Side-chain choices for a nanobody against a DUF1841 family protein

The starting design is a nanobody modelled against a largely helical site on its target, a DUF1841 family protein from Pseudomonadota. Every structure and every change in binding described here is a prediction, not a measurement.

Target sequence: MNKYNPLKATEPEEWLACDESERMALINRFHLDSCADVPEGAENMHATVHLIVENQLAEGFESVSAAISKLVFQGMDRHEAIHAVGAVLSEEMFELYRGSNAQWDQNKYDKRLDKLSAMRWRKGKW

Starting nanobody: QVQLVESGGGLVQAGGSLRLSCAASGSIAYALIPGWYRQAPGKQRELVAAITIDGSINYADSVKGRFTLSRDNAKNTVYLQMNSLKPEDTAVYYCNVFHTREYWGQGTQVTVSS

A model of the two together, with the target as the first chain:
Amino acid sequence: MNKYNPLKATEPEEWLACDESERMALINRFHLDSCADVPEGAENMHATVHLIVENQLAEGFESVSAAISKLVFQGMDRHEAIHAVGAVLSEEMFELYRGSNAQWDQNKYDKRLDKLSAMRWRKGKW
Amino acid sequence: QVQLVESGGGLVQAGGSLRLSCAASGSIAYALIPGWYRQAPGKQRELVAAITIDGSINYADSVKGRFTLSRDNAKNTVYLQMNSLKPEDTAVYYCNVFHTREYWGQGTQVTVSS
């Protein structure tokens, strides 16, 4: 794989054949070339969220692929759909630090992805 | 697949120190939450310390100032330095990372005698 384009679906076997440092380099190249509006100091976090969502898609996480397909059907491009899923992922990760016994809850993540829609995303109610 | 192996637990007197290590069998350079949890007998598992997605370190209030979390990405290892240990710190300590999915170690026993 010579180039990452979040607007297009990746081929799972091709993506997973790259090691993770190669995947990150491809993602970082995309962000650099597109002049992404990422706050200073957040570039690594933003790229890491892209990496995890793309890895989940390539590894066959049905909740993630269904959410991406739904958002694209509703008029979002694939790159923005990745951001919407990534926002849910990021919020679930931050919530782990707020509870004394919090741990990753896959069912909660899946349910929040099921509720995702283009309308809810635009309204900030995701 | 990532496997996590904790080490460094044991028996120590109150006021003593221990250093826990968590060695990962695969890369954790891009893990989102490399951290430590603990579970005392009869209690729910609780967060001790974690490196958040923004790179800051979050500590449970009960351990702030006594415990220090660190990460060595070159060695795929996360450390927990535990100082000024108290009997209340007695628990099984678990390493946890999120790397596309959640992974847990098997745990290491820490026992602090009074």
């Amino acid at each position: 794989m010579n180039k990452y384009n979040p607007l297009k679906a990746t081929e799972p076997e091709e993506w997973l054949a790259c090691d993770e440092s190669e995947r990150m380099a491809l993602i970082n190249r995309f962000h650099l070339d597109s002049c992404a509006d990422v706050p200073e100091g957040a570039e690594n976090m933003h790229a890491t969220v892209h990496l995890i969502v793309e890895n989940q898609l390539a590894e066959g996480f049905e909740s993630v692929s269904a959410a991406i397909s739904k958002l694209v059907f509703q008029g979002m491009d694939r790159h923005e759909a990745i951001h919407a899923v990534g926002a849910v992922l990021s919020e679930e990760m931050f919530e782990l630090y707020r509870g004394s016994n919090a741990q990753w809850d896959q069912n909660k993540y899946d349910k929040r992805l099921d509720k995702l829609s283009a309308m809810r995303w635009r309204k900030g109610k995701w | 697949q990532v496997q996590l192996v904790e080490s460094g637990g044991g028996l120590v007197q109150a006021g003593g120190s221990l250093r826990l290590s968590c060695a990962a069998s695969g890369s954790i350079a891009y893990a989102l939450i490399p951290g430590w949890y603990r579970q005392a007998p009869g209690k729910q598992r609780e967060l001790v310390a974690a490196i958040t997605i923004d790179g800051s370190i979050n500590y449970a209030d009960s351990v702030k100032g006594r415990f220090t979390l660190s990460r060595d990405n070159a060695k795929n290892t996360v450390y927990l330095q535990m100082n000024s240990l108290k009997p209340e710190d007695t628990a099984v300590y678990y390493c946890n990372v999120f790397h596309t999915r959640e992974y847990w170690g098997q745990g290491t026993q820490v026992t602090v005698s009074s």

Numbering runs sequentially along each chain, not by an antibody scheme. In the binder's CDR1, Y30 lies against target E20, S21, M24 and L51, while L32 and I33 meet around target M93. CDR2 covers target M45, F94 and Y97. CDR3 sets F98 against target L89, M93 and W104, and also reaches target E20 and the stretch from N55 to F61. From the framework, Y37 hydrogen-bonds to the backbone of target A102.

All substitutions are in the binder. Each variant is made from and compared with the current lead, initially the starting design.

N58D changes a CDR2 asparagine that hydrogen-bonds to the backbone of target Y97. The variant is predicted to bind worse and is set aside. Aspartate only grazes Y97, probably because it cannot donate a hydrogen bond to a backbone carbonyl as the amide can.

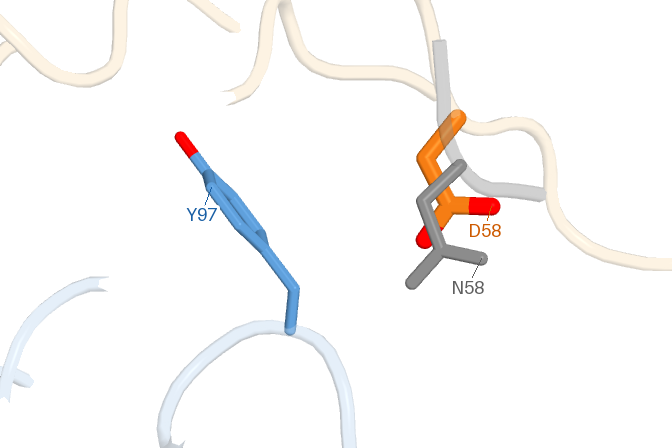
N58D beside target Y97, with the old side chain in gray, the new one in orange and the target in blue. Here and below, any dashes link polar atoms that lie close in one sampled model; the text follows the consensus of the predictions, so the two can differ.

In CDR3, E102I replaces a glutamate that rests on target W104 and hydrogen-bonds to its backbone. The calculation disfavors it. Isoleucine still touches the tryptophan, and binder F98 gains contact with target I52, but this apparently does not repay the lost hydrogen bond.

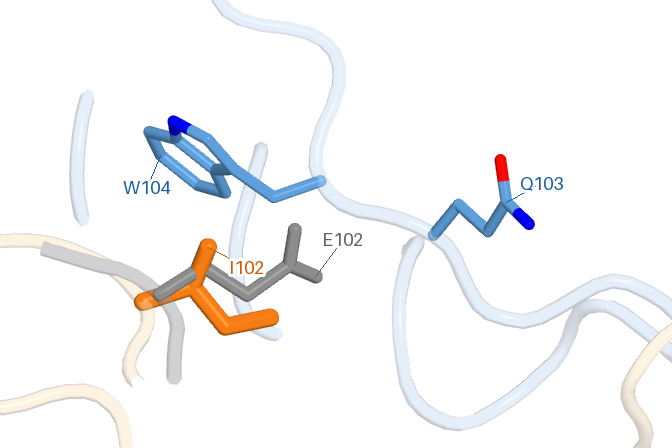
E102I with target Q103 and W104.

T52V and D54T come together in CDR2, where T52 lies against target Y97 and D54 brushes target M45 and F94. The pair is predicted to be deleterious. V52 keeps the tyrosine contact, while T54 has no consistent partner. Either lost polar group, hydroxyl or carboxylate, could be responsible.

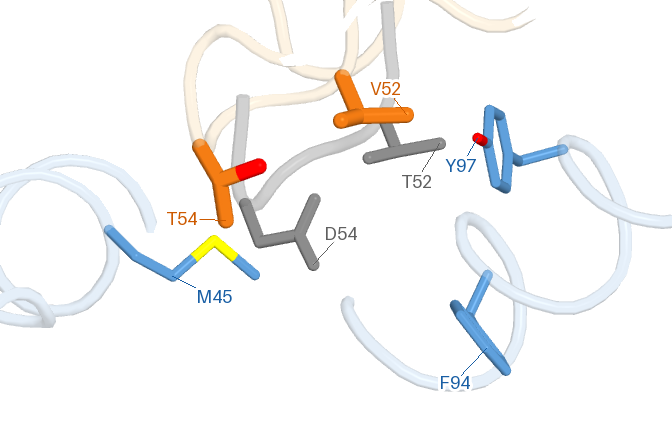
T52V and D54T with target M45, F94 and Y97.

N58F puts an aromatic ring in place of the asparagine bonded to the backbone of target Y97. This variant is predicted to bind better and becomes the current lead. F58 lies against Y97, while binder A50 loses its contact there. Burying a ring against the tyrosine seems to be worth more than the hydrogen bond, a compensation that aspartate cannot offer.

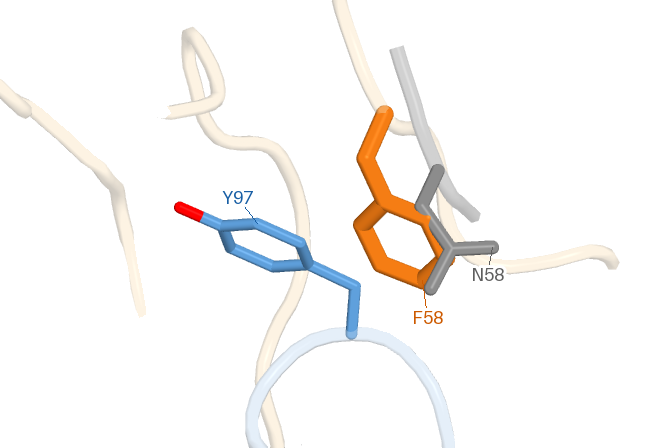
N58F with target Y97.

The next variant combines I53W and T100M. Binder I53 sits among target M45, S90, M93 and F94; binder T100 touches target N55, Q56, E59 and F61, with a backbone hydrogen bond to Q56. The calculation strongly disfavors the pair. The nanobody can no longer be placed reliably, perhaps because one or both larger side chains overfill their sites.

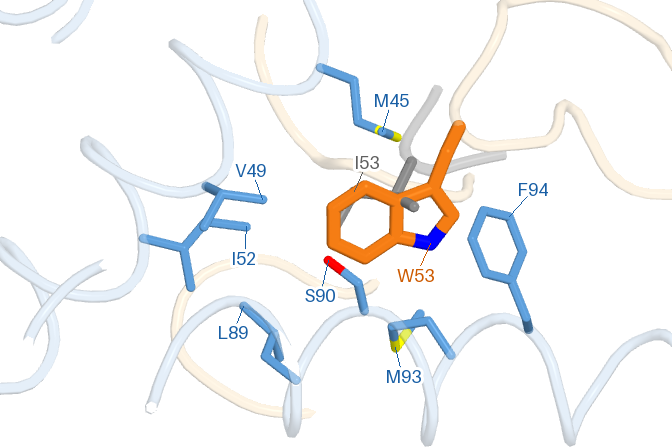
I53W among target residues including M45, S90, M93 and F94.

R101L exchanges a CDR3 arginine that leans on target F61 for leucine. Predicted binding is far worse, and no dependable arrangement of the complex emerges. An aromatic neighbor does not necessarily call for a hydrophobic partner: arginine's reach or positive charge may be what matters.

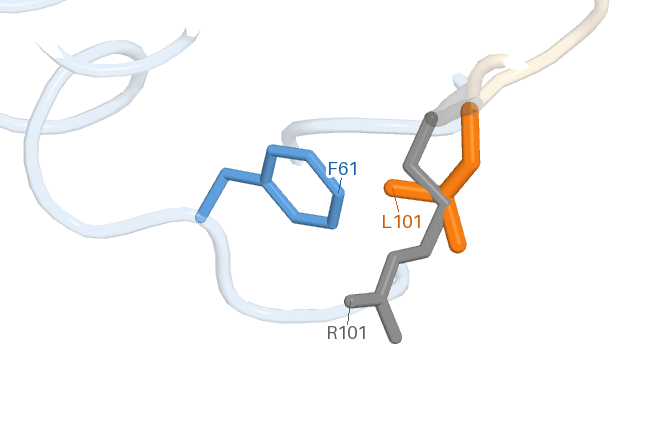
R101L with target F61.

F98R alters the CDR3 ring nestled against target L89, M93 and W104. It is predicted to be highly deleterious, leaving the binding geometry uncertain. A likely cause is the cost of stripping water from a charged group to bury it among nonpolar side chains.

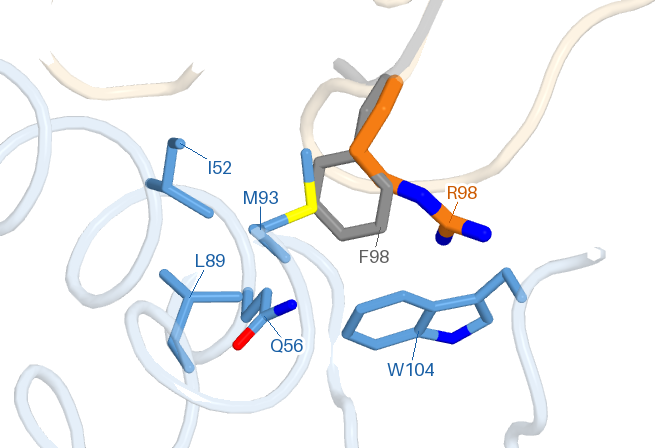
F98R with target I52, Q56, L89, M93 and W104.

G55D adds a side chain at a CDR2 position with no lasting target contact. The substitution is predicted to be about neutral and is not carried forward. D55 does hydrogen-bond to target N44, but such a bond may do little more than replace one made with water.

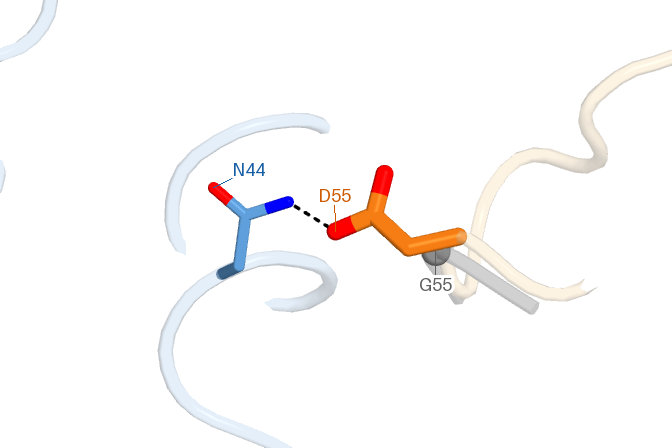
G55D with target N44.

T52R is paired with T100L, changing the threonine against target Y97 and the one against target N55, Q56, E59 and F61. This variant is predicted to bind much worse. Its placement is too uncertain to yield contacts. Both replacements are bulkier than threonine, so crowding at either site is plausible.

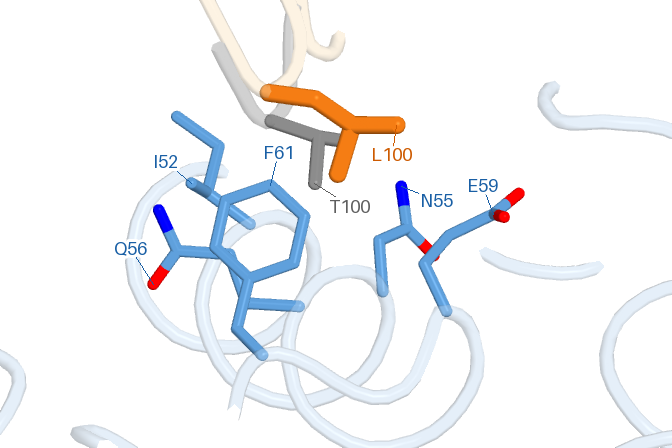
T100L with target I52, N55, Q56, E59 and F61.

D54L replaces an aspartate that, in the current lead, rests against target F94. The calculation disfavors the change. Leucine touches both M45 and F94 of the target, and binder L32 picks up target T48, so the contacts do not explain the result.

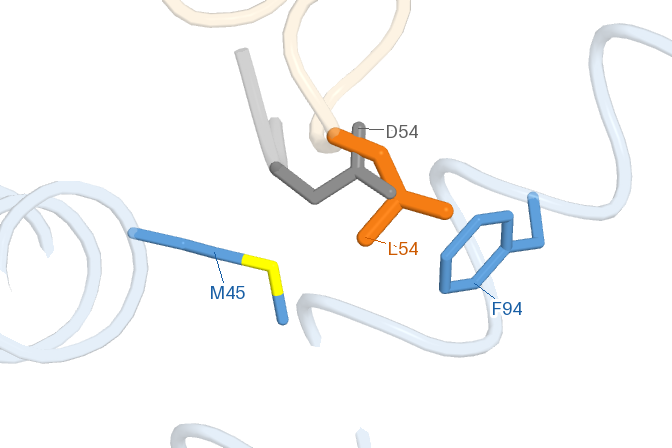
D54L with target M45 and F94.

R101F offers target F61 a ring in place of the arginine beside it. The substitution is strongly disfavored by the calculation, which finds no convincing way to seat the nanobody. Since leucine fares similarly, nonpolar surface seems unable to stand in for this arginine.

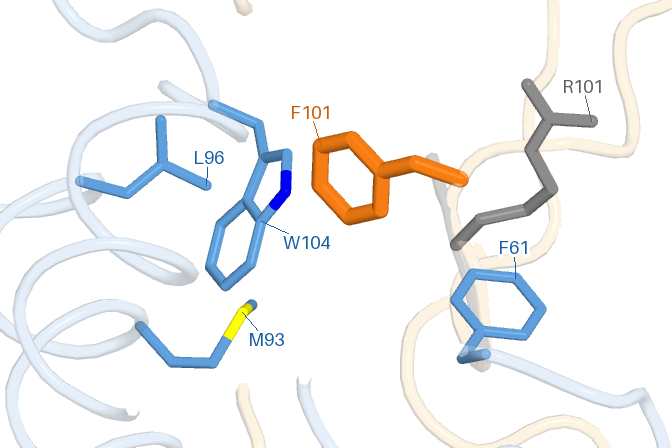
R101F with target F61, M93, L96 and W104.

T100Y and R101W make neighboring CDR3 residues aromatic. The threonine lies along target N55, Q56 and E59, and both original residues touch target F61. Predicted binding falls sharply, with no trustworthy model of the complex. Excess bulk could contribute, though the single substitutions at 101 suggest that losing arginine may be enough.

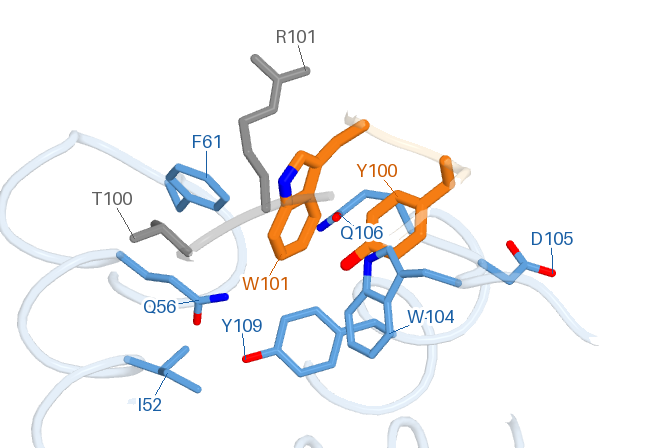
T100Y and R101W, laid onto the current lead's pose, with target residues including I52, Q56, F61 and W104.

H99K changes a CDR3 histidine that touches and hydrogen-bonds to target E20. It is favored by the calculation and joins N58F in the current lead. K99 forms a salt bridge with E20. Histidine is mostly uncharged near neutral pH, so lysine's dependable positive charge probably suits the carboxylate better.

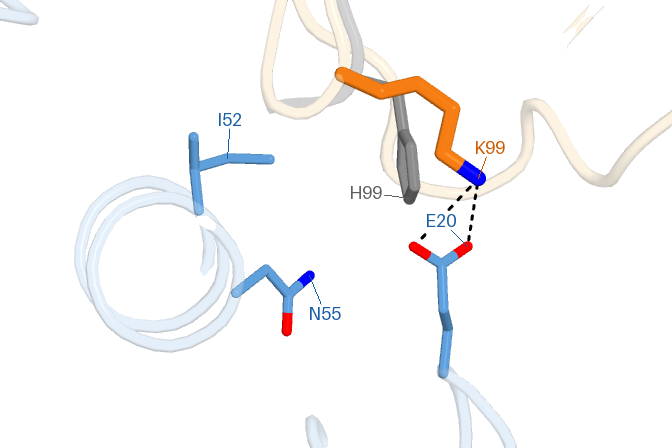
H99K with target E20, I52 and N55.

T100V and E102S are made together. In the current lead, T100 has its earlier contacts plus a hydrogen bond to target E59, while E102 touches target W104 without its former hydrogen bond. The pair is predicted to be beneficial, and both substitutions are carried forward. V100 gives up the bond to E59 but keeps the same neighbors and the backbone bond to target Q56. S102 stays against the tryptophan, and binder F98 gains target I52. Valine may fit because it has nearly threonine's shape, and serine removes a charge while staying polar, but neither can be credited alone.

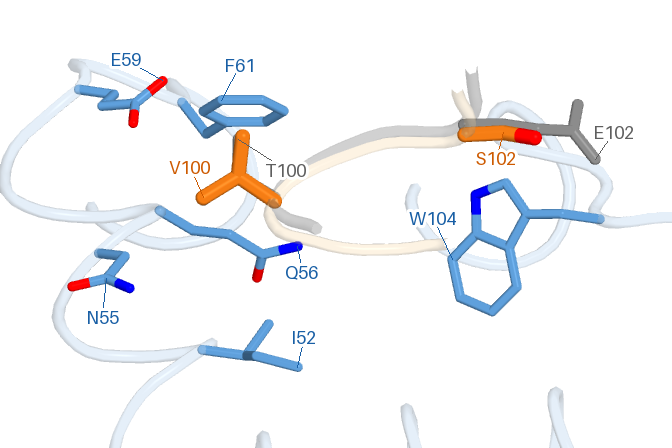
T100V and E102S with target I52, N55, Q56, E59, F61 and W104.

T52L lengthens the CDR2 side chain that meets target Y97. The variant is predicted to bind far worse. Leucine still reaches Y97, but binder D54 loses target F94 and binder F98 loses target I52, suggesting that the extra bulk shifts the nanobody on its site.

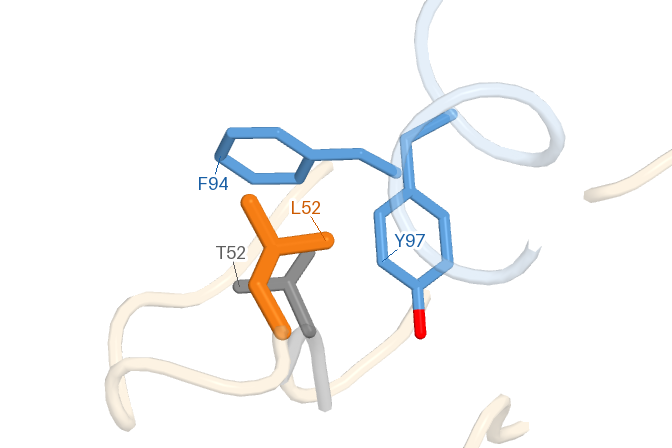
T52L with target F94 and Y97.

I53V trims a carbon from the isoleucine among target M45, S90, M93 and F94. The calculation disfavors it. Valine keeps the nonpolar neighbors but no longer reaches S90, and binder F98 again parts from target I52. The shorter side chain probably leaves this hollow underfilled.

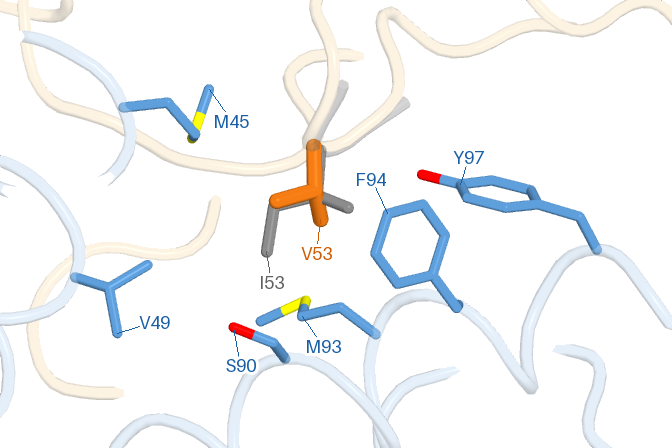
I53V among target residues including M45, S90, M93 and F94.

F58N restores the original asparagine in place of the ring lying on target Y97. The reversion is predicted to be deleterious, so F58 stays. N58 touches Y97 without recovering its hydrogen bond, and binder F98 loses target I52. This supports the idea that the ring remains useful after the CDR3 changes.

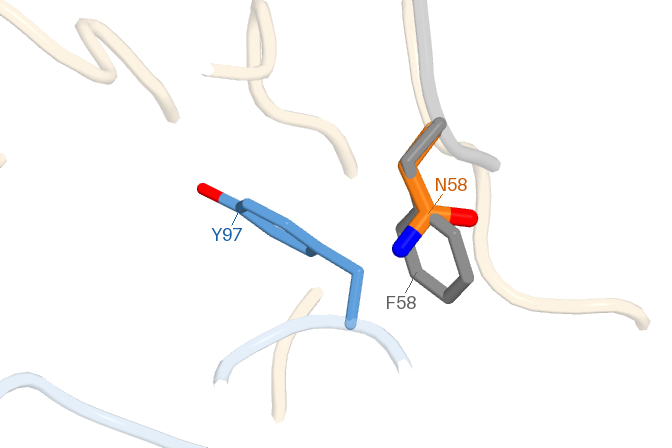
F58N with target Y97.

The best design overall carries N58F, H99K, T100V and E102S. It is predicted to bind far better than the starting design, and its interface is modelled with confidence.

Final nanobody: QVQLVESGGGLVQAGGSLRLSCAASGSIAYALIPGWYRQAPGKQRELVAAITIDGSIFYADSVKGRFTLSRDNAKNTVYLQMNSLKPEDTAVYYCNVFKVRSYWGQGTQVTVSS

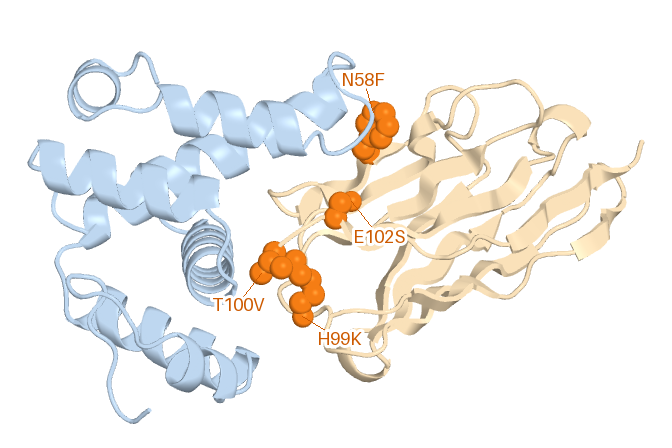
The whole final complex, with the target in pale blue, the binder in pale orange and the side chains that differ from the start as orange spheres.

Against this target, the predictions favor closely fitted nonpolar side chains on the helical surface around target M93: isoleucine at binder position 53 and phenylalanine at 98, alongside the unvaried CDR1 residues Y30, L32 and I33. Target Y97 is best served by an aromatic ring at binder position 58 and a compact threonine at 52, with aspartate retained at 54. In CDR3, they favor lysine at 99 opposite target E20, arginine at 101 beside target F61, and the small pair of valine at 100 and serine at 102.

The changes to avoid in the binder, by the same predictions, are a buried charge at 98, a hydrophobic replacement for R101, aspartate at 58, a longer side chain at 52 and a shorter one at 53. Large residues at 53 and 100 are also suspect, although they appear only in combination with other substitutions. Added contact alone, as at 54 and 55, does not improve predicted binding; size and charge must also suit the site.